# Antibody binding on a helical face of S-adenosylmethionine decarboxylase

The binder covers a mostly helical surface of S-adenosylmethionine decarboxylase from Candidatus Saccharibacteria. Helices from the early and late parts of the sequence, together with adjoining loops, present a mix of charged, small and aromatic side chains. The binder is an antibody Fv with two chains, VH and VL.

Target sequence: MQMEQVQALIFTIRQADTTRLDDLAYAEKTVHTLAELAGLHALESVSHQFSPQGVSVSLLLAESHATIHTWPESRGAYLSIATCRPLSEDTIETLRQAIADAFYTNTITIESAIL

Starting design: VH: QVQLQQSGPGLVKPSGTLSLTCAVSGASISLPNFLSWVRQSPGRGLEWIGGIYANGLANYSPSLKSRVTMSVDQPKNQFSLHLTSVTAADTAVYYCARRESYRSYWGQGTLVTVSS VL: DIQLTQSPSSLSVSVGDRVTITCRASQAINNRLAWYQQKPGKAPKLLLYAADNLESGVPSRFSGSGSGTDFTLTISSLQPEDFATYYCQHGSGRAFFGGGTKVEIK

Every structure and effect described here comes from a computational prediction, and none is measured. Numbering runs sequentially along each chain and follows no antibody scheme. Binder residues carry a VH or VL label, and unlabelled residues belong to the target.

## 1. VH L31I, VH N55S and VL S92R

In the variant with VH L31I, VH N55S and VL S92R, the binder's predicted hold on the target is far weaker than in the starting design. VH L31 in CDR-H1 rests against E36 and L37, whereas isoleucine finds no lasting partner. In CDR-H2, VH S55 keeps the asparagine's hydrogen bond to T33 but loses the backbone bond to K29. VL R92 in CDR-L3 bonds to T94 and lies against Q97, which serine only grazes. The losses may outweigh these gains, but no single mutation can be blamed. The starting design stays.

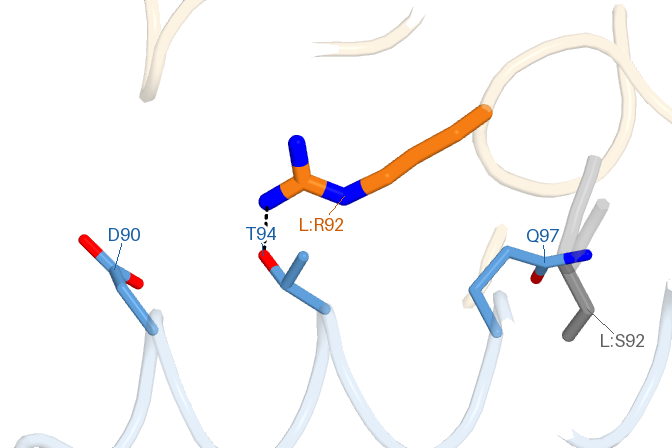
VL S92R near target D90, T94 and Q97, with the old binder laid onto the new pose, the old side chain gray, the new one orange and target residues blue. Each close-up shows one of several predicted models, with close polar atoms joined by dashes; some don't hold up in repeat predictions, and the text doesn't count them.

## 2. VH L57W, VH R99N and VL R32E

The model says that VH L57W, VH R99N and VL R32E together greatly weaken the interface. Tryptophan extends the CDR-H2 leucine's footprint on Y26, K29 and T33 to T30, A98 and A102. However, the salt bridges from VH R99 in CDR-H3 to D101 and from VL R32 in CDR-L1 to E93 disappear, and the binder shifts. VL E32 also puts a negative charge beside E93. Poorer charge pairing is a plausible cause, and the set is dropped.

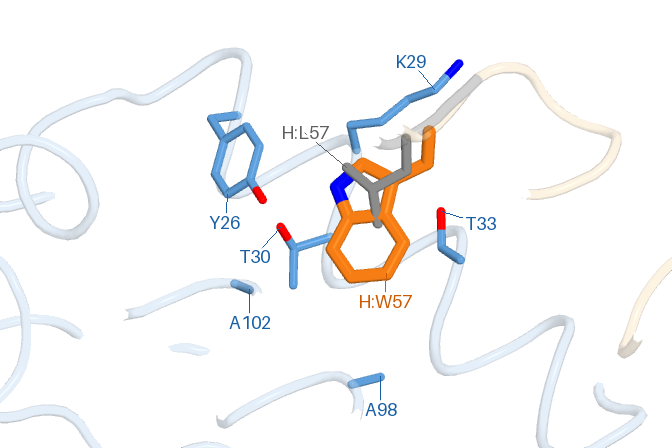
VH L57W among target Y26, K29, T30, T33, A98 and A102.

## 3. VH Y53E

With VH Y53E, predicted binding deteriorates sharply relative to the best design so far. The CDR-H2 tyrosine lies against the nonpolar L37 and A98, while the glutamate variant cannot be placed reliably on the target. A carboxylate probably suits this patch poorly, especially with D101 nearby. Tyrosine stays.

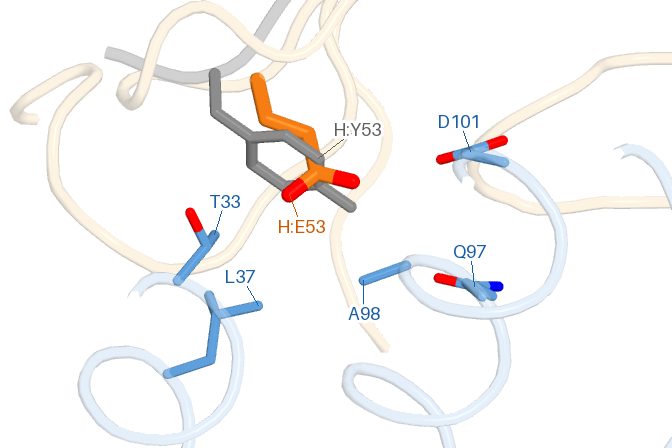
VH Y53E laid onto the earlier design's pose, near target L37, A98 and D101.

## 4. VH N55L, VH L57H and VL R32F

Predicted affinity for the combination of VH N55L, VH L57H and VL R32F is severely compromised. No dependable binding arrangement emerges, so only the old contacts offer clues. VH L55 lacks the amide that bonds to T33, VH H57 brings polarity to a leucine packing site, and VL F32 cannot form a salt bridge with E93. Any of these could matter, and none is kept.

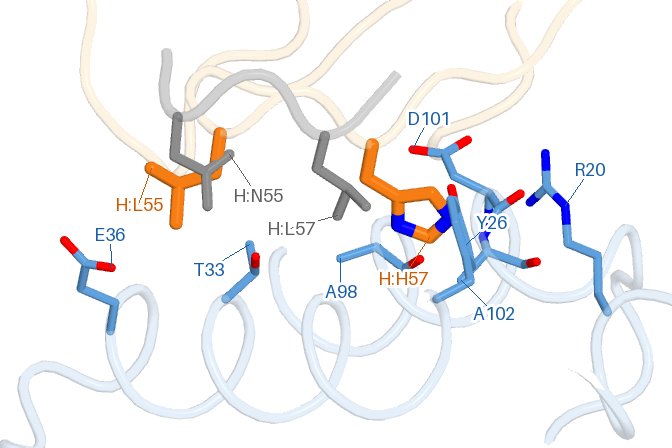
VH L57H and VH N55L laid onto the earlier design's pose, near target Y26, T33 and E36.

## 5. VH L31D

Per the model, VH L31D probably leaves affinity about the same. Aspartate gives up the leucine's contacts with E36 and L37. Elsewhere, VH Y53 reaches T33 and VH S101 hydrogen-bonds to D90, which may compensate. The starting design remains the best design so far.

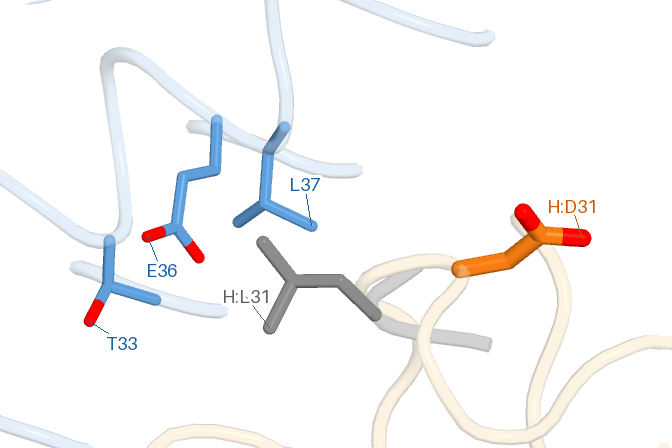
VH L31D beside target T33, E36 and L37.

## 6. VH L31F

Introduced into this binder, VH L31F is a large setback for predicted binding. Phenylalanine touches E36 and L37 as leucine does and adds T33, so the contacts do not explain the drop. The rigid ring may fit poorly against the helix. It is not kept.

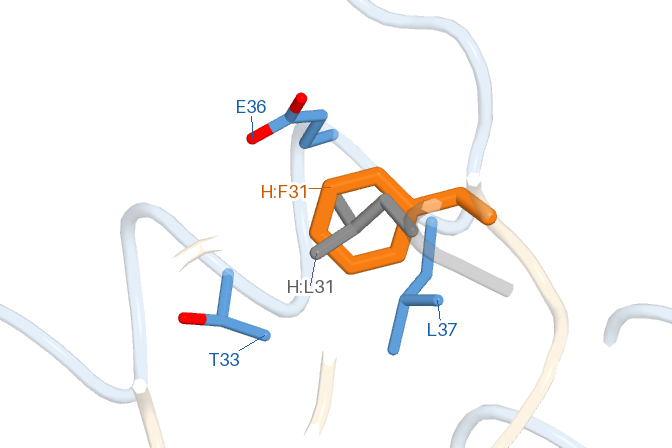
VH L31F with target T33, E36 and L37.

## 7. VH L31K

In the VH L31K variant, the binder's modelled hold on the target is stronger. Lysine leaves E36 and L37 and makes no persistent contact of its own. The gains appear in CDR-H2, where VH Y53 meets T33, VH N55 meets E36, and VH N59 gains a hydrogen bond to D101. The benefit therefore seems indirect. VH K31 is carried forward.

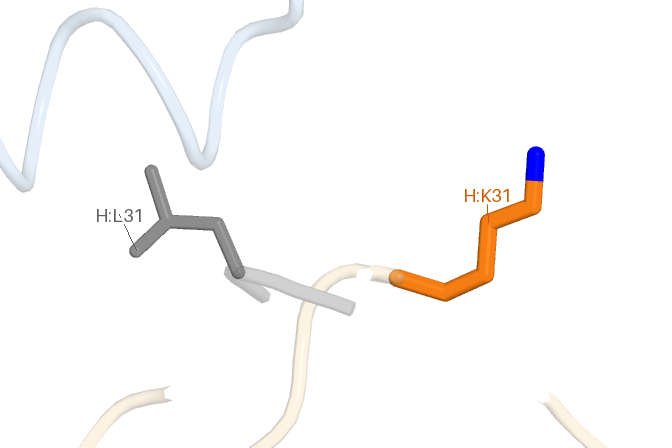
VH L31K with the old binder laid onto the new pose and no target residue close enough to draw.

## 8. VH P32S, VH S101R and VL F96L

The model says that adding VH P32S, VH S101R and VL F96L strengthens the interface. In CDR-H3, VH R101 replaces the serine's hydrogen bond to D90 with a salt bridge and keeps the backbone bond to Q97. VH S32 only brushes L37, where proline sits against it, and VL L96 just reaches N106, where phenylalanine has no stable contact. VH K31 now engages E36 and VH F34 meets D101, while VH Y53 leaves T33 and L37.

The new charge pair is an appealing explanation, but its effect is not isolated. All three mutations join VH K31 in the best design so far.

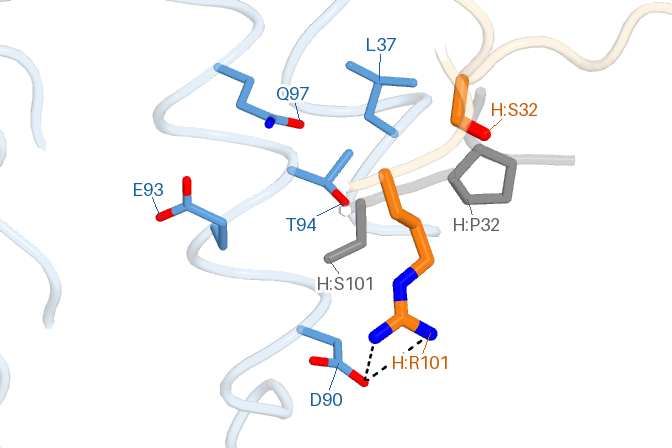
VH S101R and VH P32S with target L37, D90, E93, T94 and Q97.

## 9. VH N59D, VH R99N and VL G93R

With VH N59D, VH R99N and VL G93R, computed binding falls far below that of the best design so far. VH D59 forms a salt bridge with R20 but loses the asparagine's hydrogen bonds to the backbone of D101 and A102. VL R93 reaches Y26, D101 and A102, and the binder moves. As in design 2, VH R99N removes the salt bridge to D101, which makes it a suspect, though neither design tests it alone. The set is discarded.

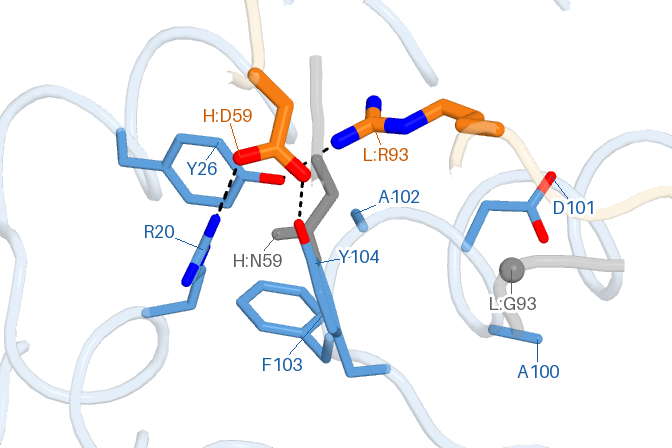
VH N59D and VL G93R near target R20, Y26, D101, A102 and Y104.

## 10. VL G91H, VL S92R and VL G93N

Expected affinity with VL G91H, VL S92R and VL G93N is heavily compromised. The original CDR-L3 stretch runs close to the target, with VL S92 against Q97 and its backbone bonded to N106. The variant's position on the target is uncertain. Larger side chains may crowd this approach, or the loop may need the flexibility of glycine. The original stretch stays.

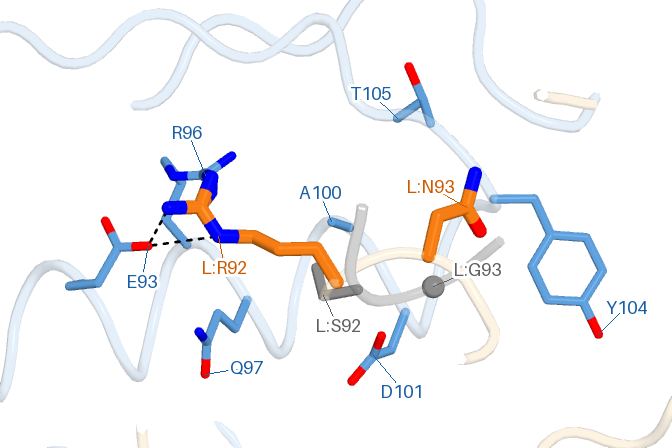
VL S92R and VL G93N near target R96, Q97, A100 and D101.

## 11. VH G56I, VL G91P and VL G93F

Per the model, combining VH G56I, VL G91P and VL G93F probably lowers affinity a great deal. Each glycine only skims the target. VH I56 now leans on K29 and VL F93 on D101, which VL P91 grazes. The binder also shifts, separating VH F34 from D101 and VH W48 from Y104 and breaking the backbone bond from VH N55 to K29. Added bulk or stiffness may displace these established contacts. The glycines are retained.

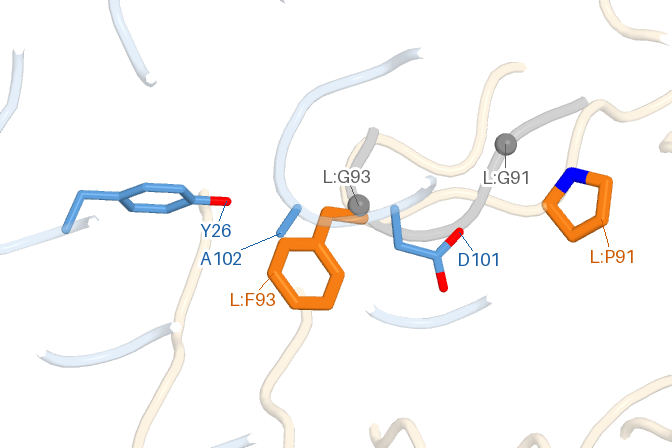
VL G93F and VL G91P near target Y26, D101 and A102, with the old binder laid onto the new pose.

## 12. VH L57I, VL R32K and VL S92N

Introduced together, VH L57I, VL R32K and VL S92N are a major setback for predicted binding. Beforehand, VH L57 fits among Y26, K29, T30 and T33, VL R32 pairs with E93, and VL S92 contacts Q97 and N106. The variant yields no trustworthy complex. Since each mutation preserves the general chemistry, exact shape or reach probably matters at one or more of these sites. None is adopted.

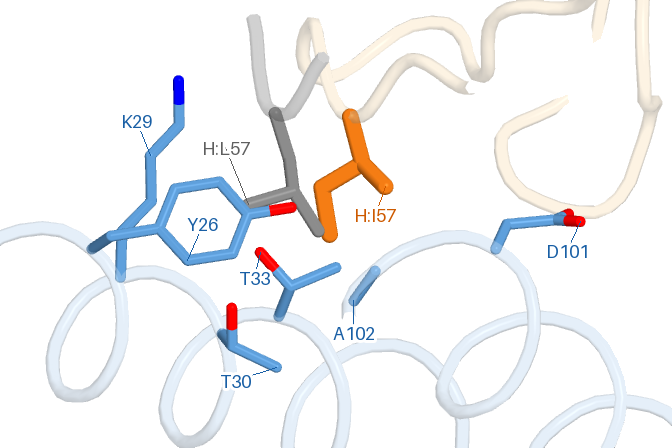
VH L57I near target Y26, K29, T30 and T33.

## 13. VL G93V

In the VL G93V variant, the binder's predicted grip is much weaker. Glycine lightly touches A100, D101 and N106, whereas valine presses on D101 and bonds to it through its own backbone. Across the interface, VH W48 leaves Y104, and hydrogen bonds from VH A58 to R20 and VH N59 to A102 disappear. A side chain here seems to disturb how VH sits, so glycine stays.

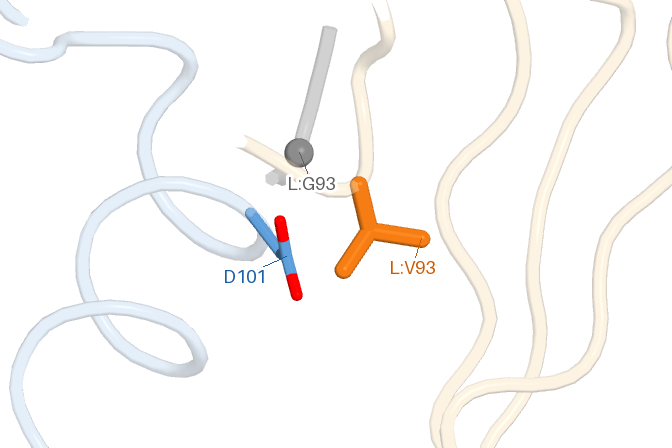
VL G93V beside target D101, with the old binder laid onto the new pose.

## 14. VL G93Y

The model says VL G93Y greatly weakens the interface. Tyrosine spreads over A100, Y104, T105 and N106, and some new VH contacts form. Yet VH W48, VH A58 and VH N59 lose the same contacts as with valine. Similar losses from such different side chains suggest that this position has little room. The mutation is not kept.

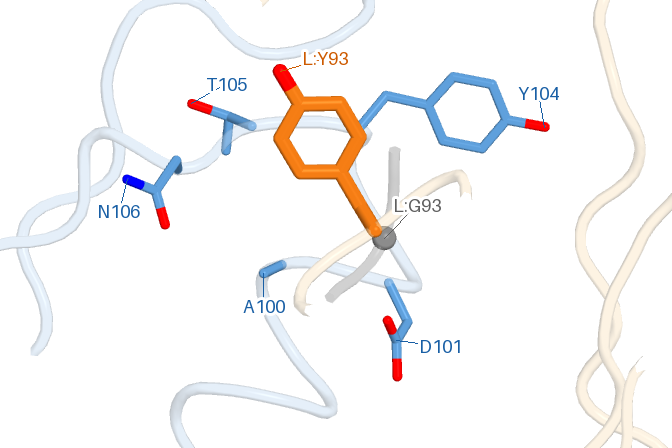
VL G93Y with target A100, D101, Y104, T105 and N106.

## 15. VH Y53I

With VH Y53I, modelled binding deteriorates steeply relative to the best design so far. Tyrosine here contacts A98 and D101 and hydrogen-bonds to the latter. Isoleucine only rests against D101, and the binder shifts, losing contacts at VH F34, VH W48 and VH L57. Together with design 3, this suggests that the site wants the tyrosine's long ring and perhaps its hydroxyl. Tyrosine is retained.

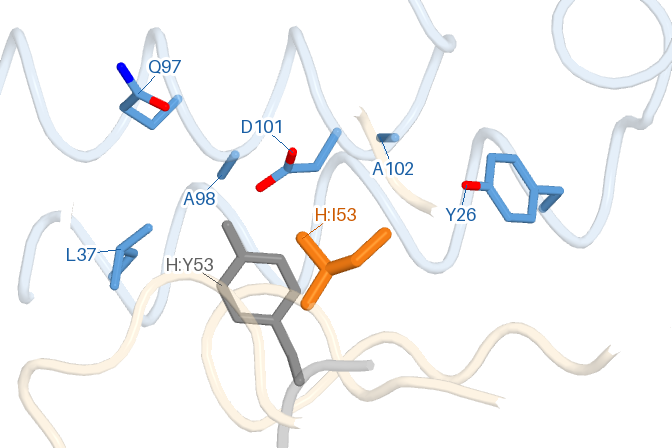
VH Y53I near target L37, Q97, A98 and D101.

## 16. VH K31L

Predicted affinity for VH K31L is improved. Lysine contacts E36 and bonds to its backbone, while the restored leucine lies across T33, E36 and L37. This reverses the preference in design 7, but the binder now carries the mutations from design 8. Serine in place of the neighbouring VH P32 may let leucine settle better, although that is not tested separately. VH L31 is carried forward.

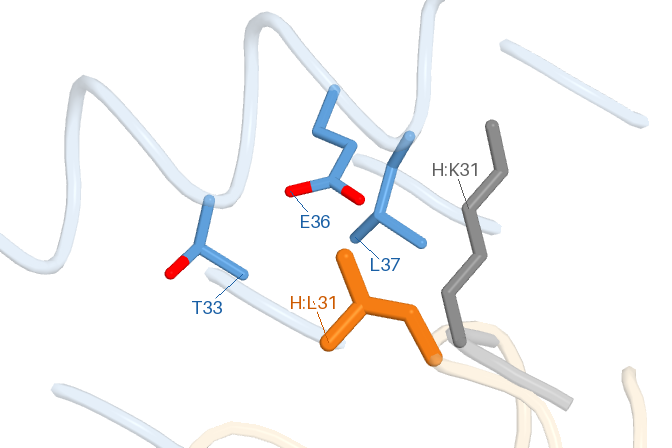
VH K31L beside target T33, E36 and L37.

## 17. VH F34V

Per the model, VH F34V probably lowers affinity by a wide margin. The CDR-H1 phenylalanine lies against D101, and the shorter valine makes no lasting contact. VH Y53 also loses its packing and hydrogen bond with D101, so the ring may help position that tyrosine. Phenylalanine stays.

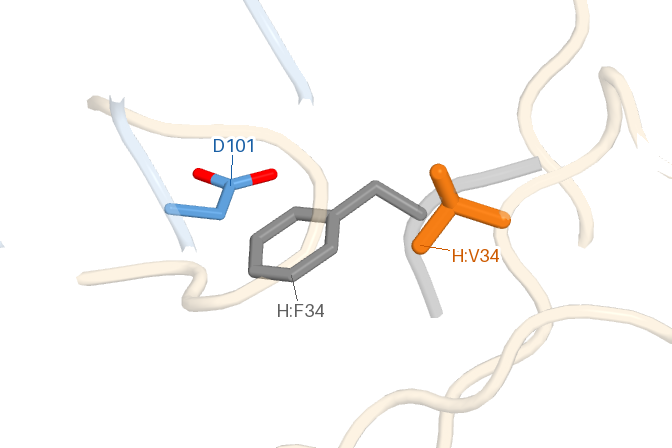
VH F34V with target D101.

## 18. VH L31W

Introduced into this binder, VH L31W is a severe setback for computed binding. Tryptophan contacts and hydrogen-bonds to E36 but gives up T33 and L37. More distant contacts with R20, A102 and Y104 also go. As with phenylalanine, an aromatic ring may be too bulky here. Leucine is kept.

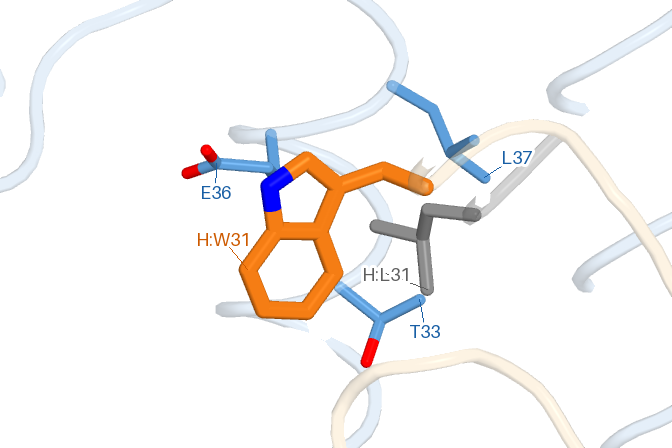
VH L31W near target T33, E36 and L37.

## What the predictions favor

The best design overall is design 16, which is predicted to bind far better than the start. It differs from the start by VH P32S, VH S101R and VL F96L.

Final design: VH: QVQLQQSGPGLVKPSGTLSLTCAVSGASISLSNFLSWVRQSPGRGLEWIGGIYANGLANYSPSLKSRVTMSVDQPKNQFSLHLTSVTAADTAVYYCARRERYRSYWGQGTLVTVSS VL: DIQLTQSPSSLSVSVGDRVTITCRASQAINNRLAWYQQKPGKAPKLLLYAADNLESGVPSRFSGSGSGTDFTLTISSLQPEDFATYYCQHGSGRALFGGGTKVEIK

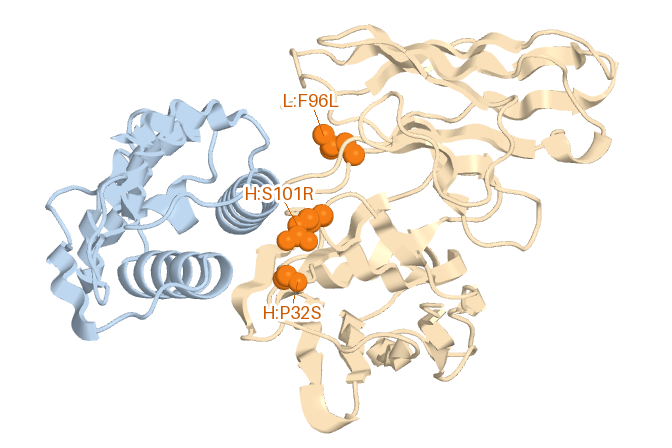
The whole final complex, with the target pale blue, the binder pale orange and side chains that differ from the start as orange spheres.

The clearest predicted preferences surround D101. Single mutations favor aromatic side chains at VH F34 and VH Y53, and glycine at VL G93. Against T33, E36 and L37, the predictions favor VH L31 in the final background, although lysine does better in the starting one.

Evidence from combined mutations is less direct. It favors arginines facing the target's acidic helix, with VH R101 near D90, VL R32 at E93 and VH R99 near D101, though only the E93 salt bridge appears in the final model. It also supports keeping leucine at VH L57 against Y26, K29 and T33, hydrogen-bonding amides at VH N55 and VH N59, and small residues at VL G91 and VL S92 beside N106.

The predictions disfavor aromatic rings in place of VH L31, removal of the rings at VH F34 or VH Y53, added bulk at VL G93, and combinations that strip arginines from the acidic face. On this surface, a larger side chain that gains local contacts often does so while contacts elsewhere are lost.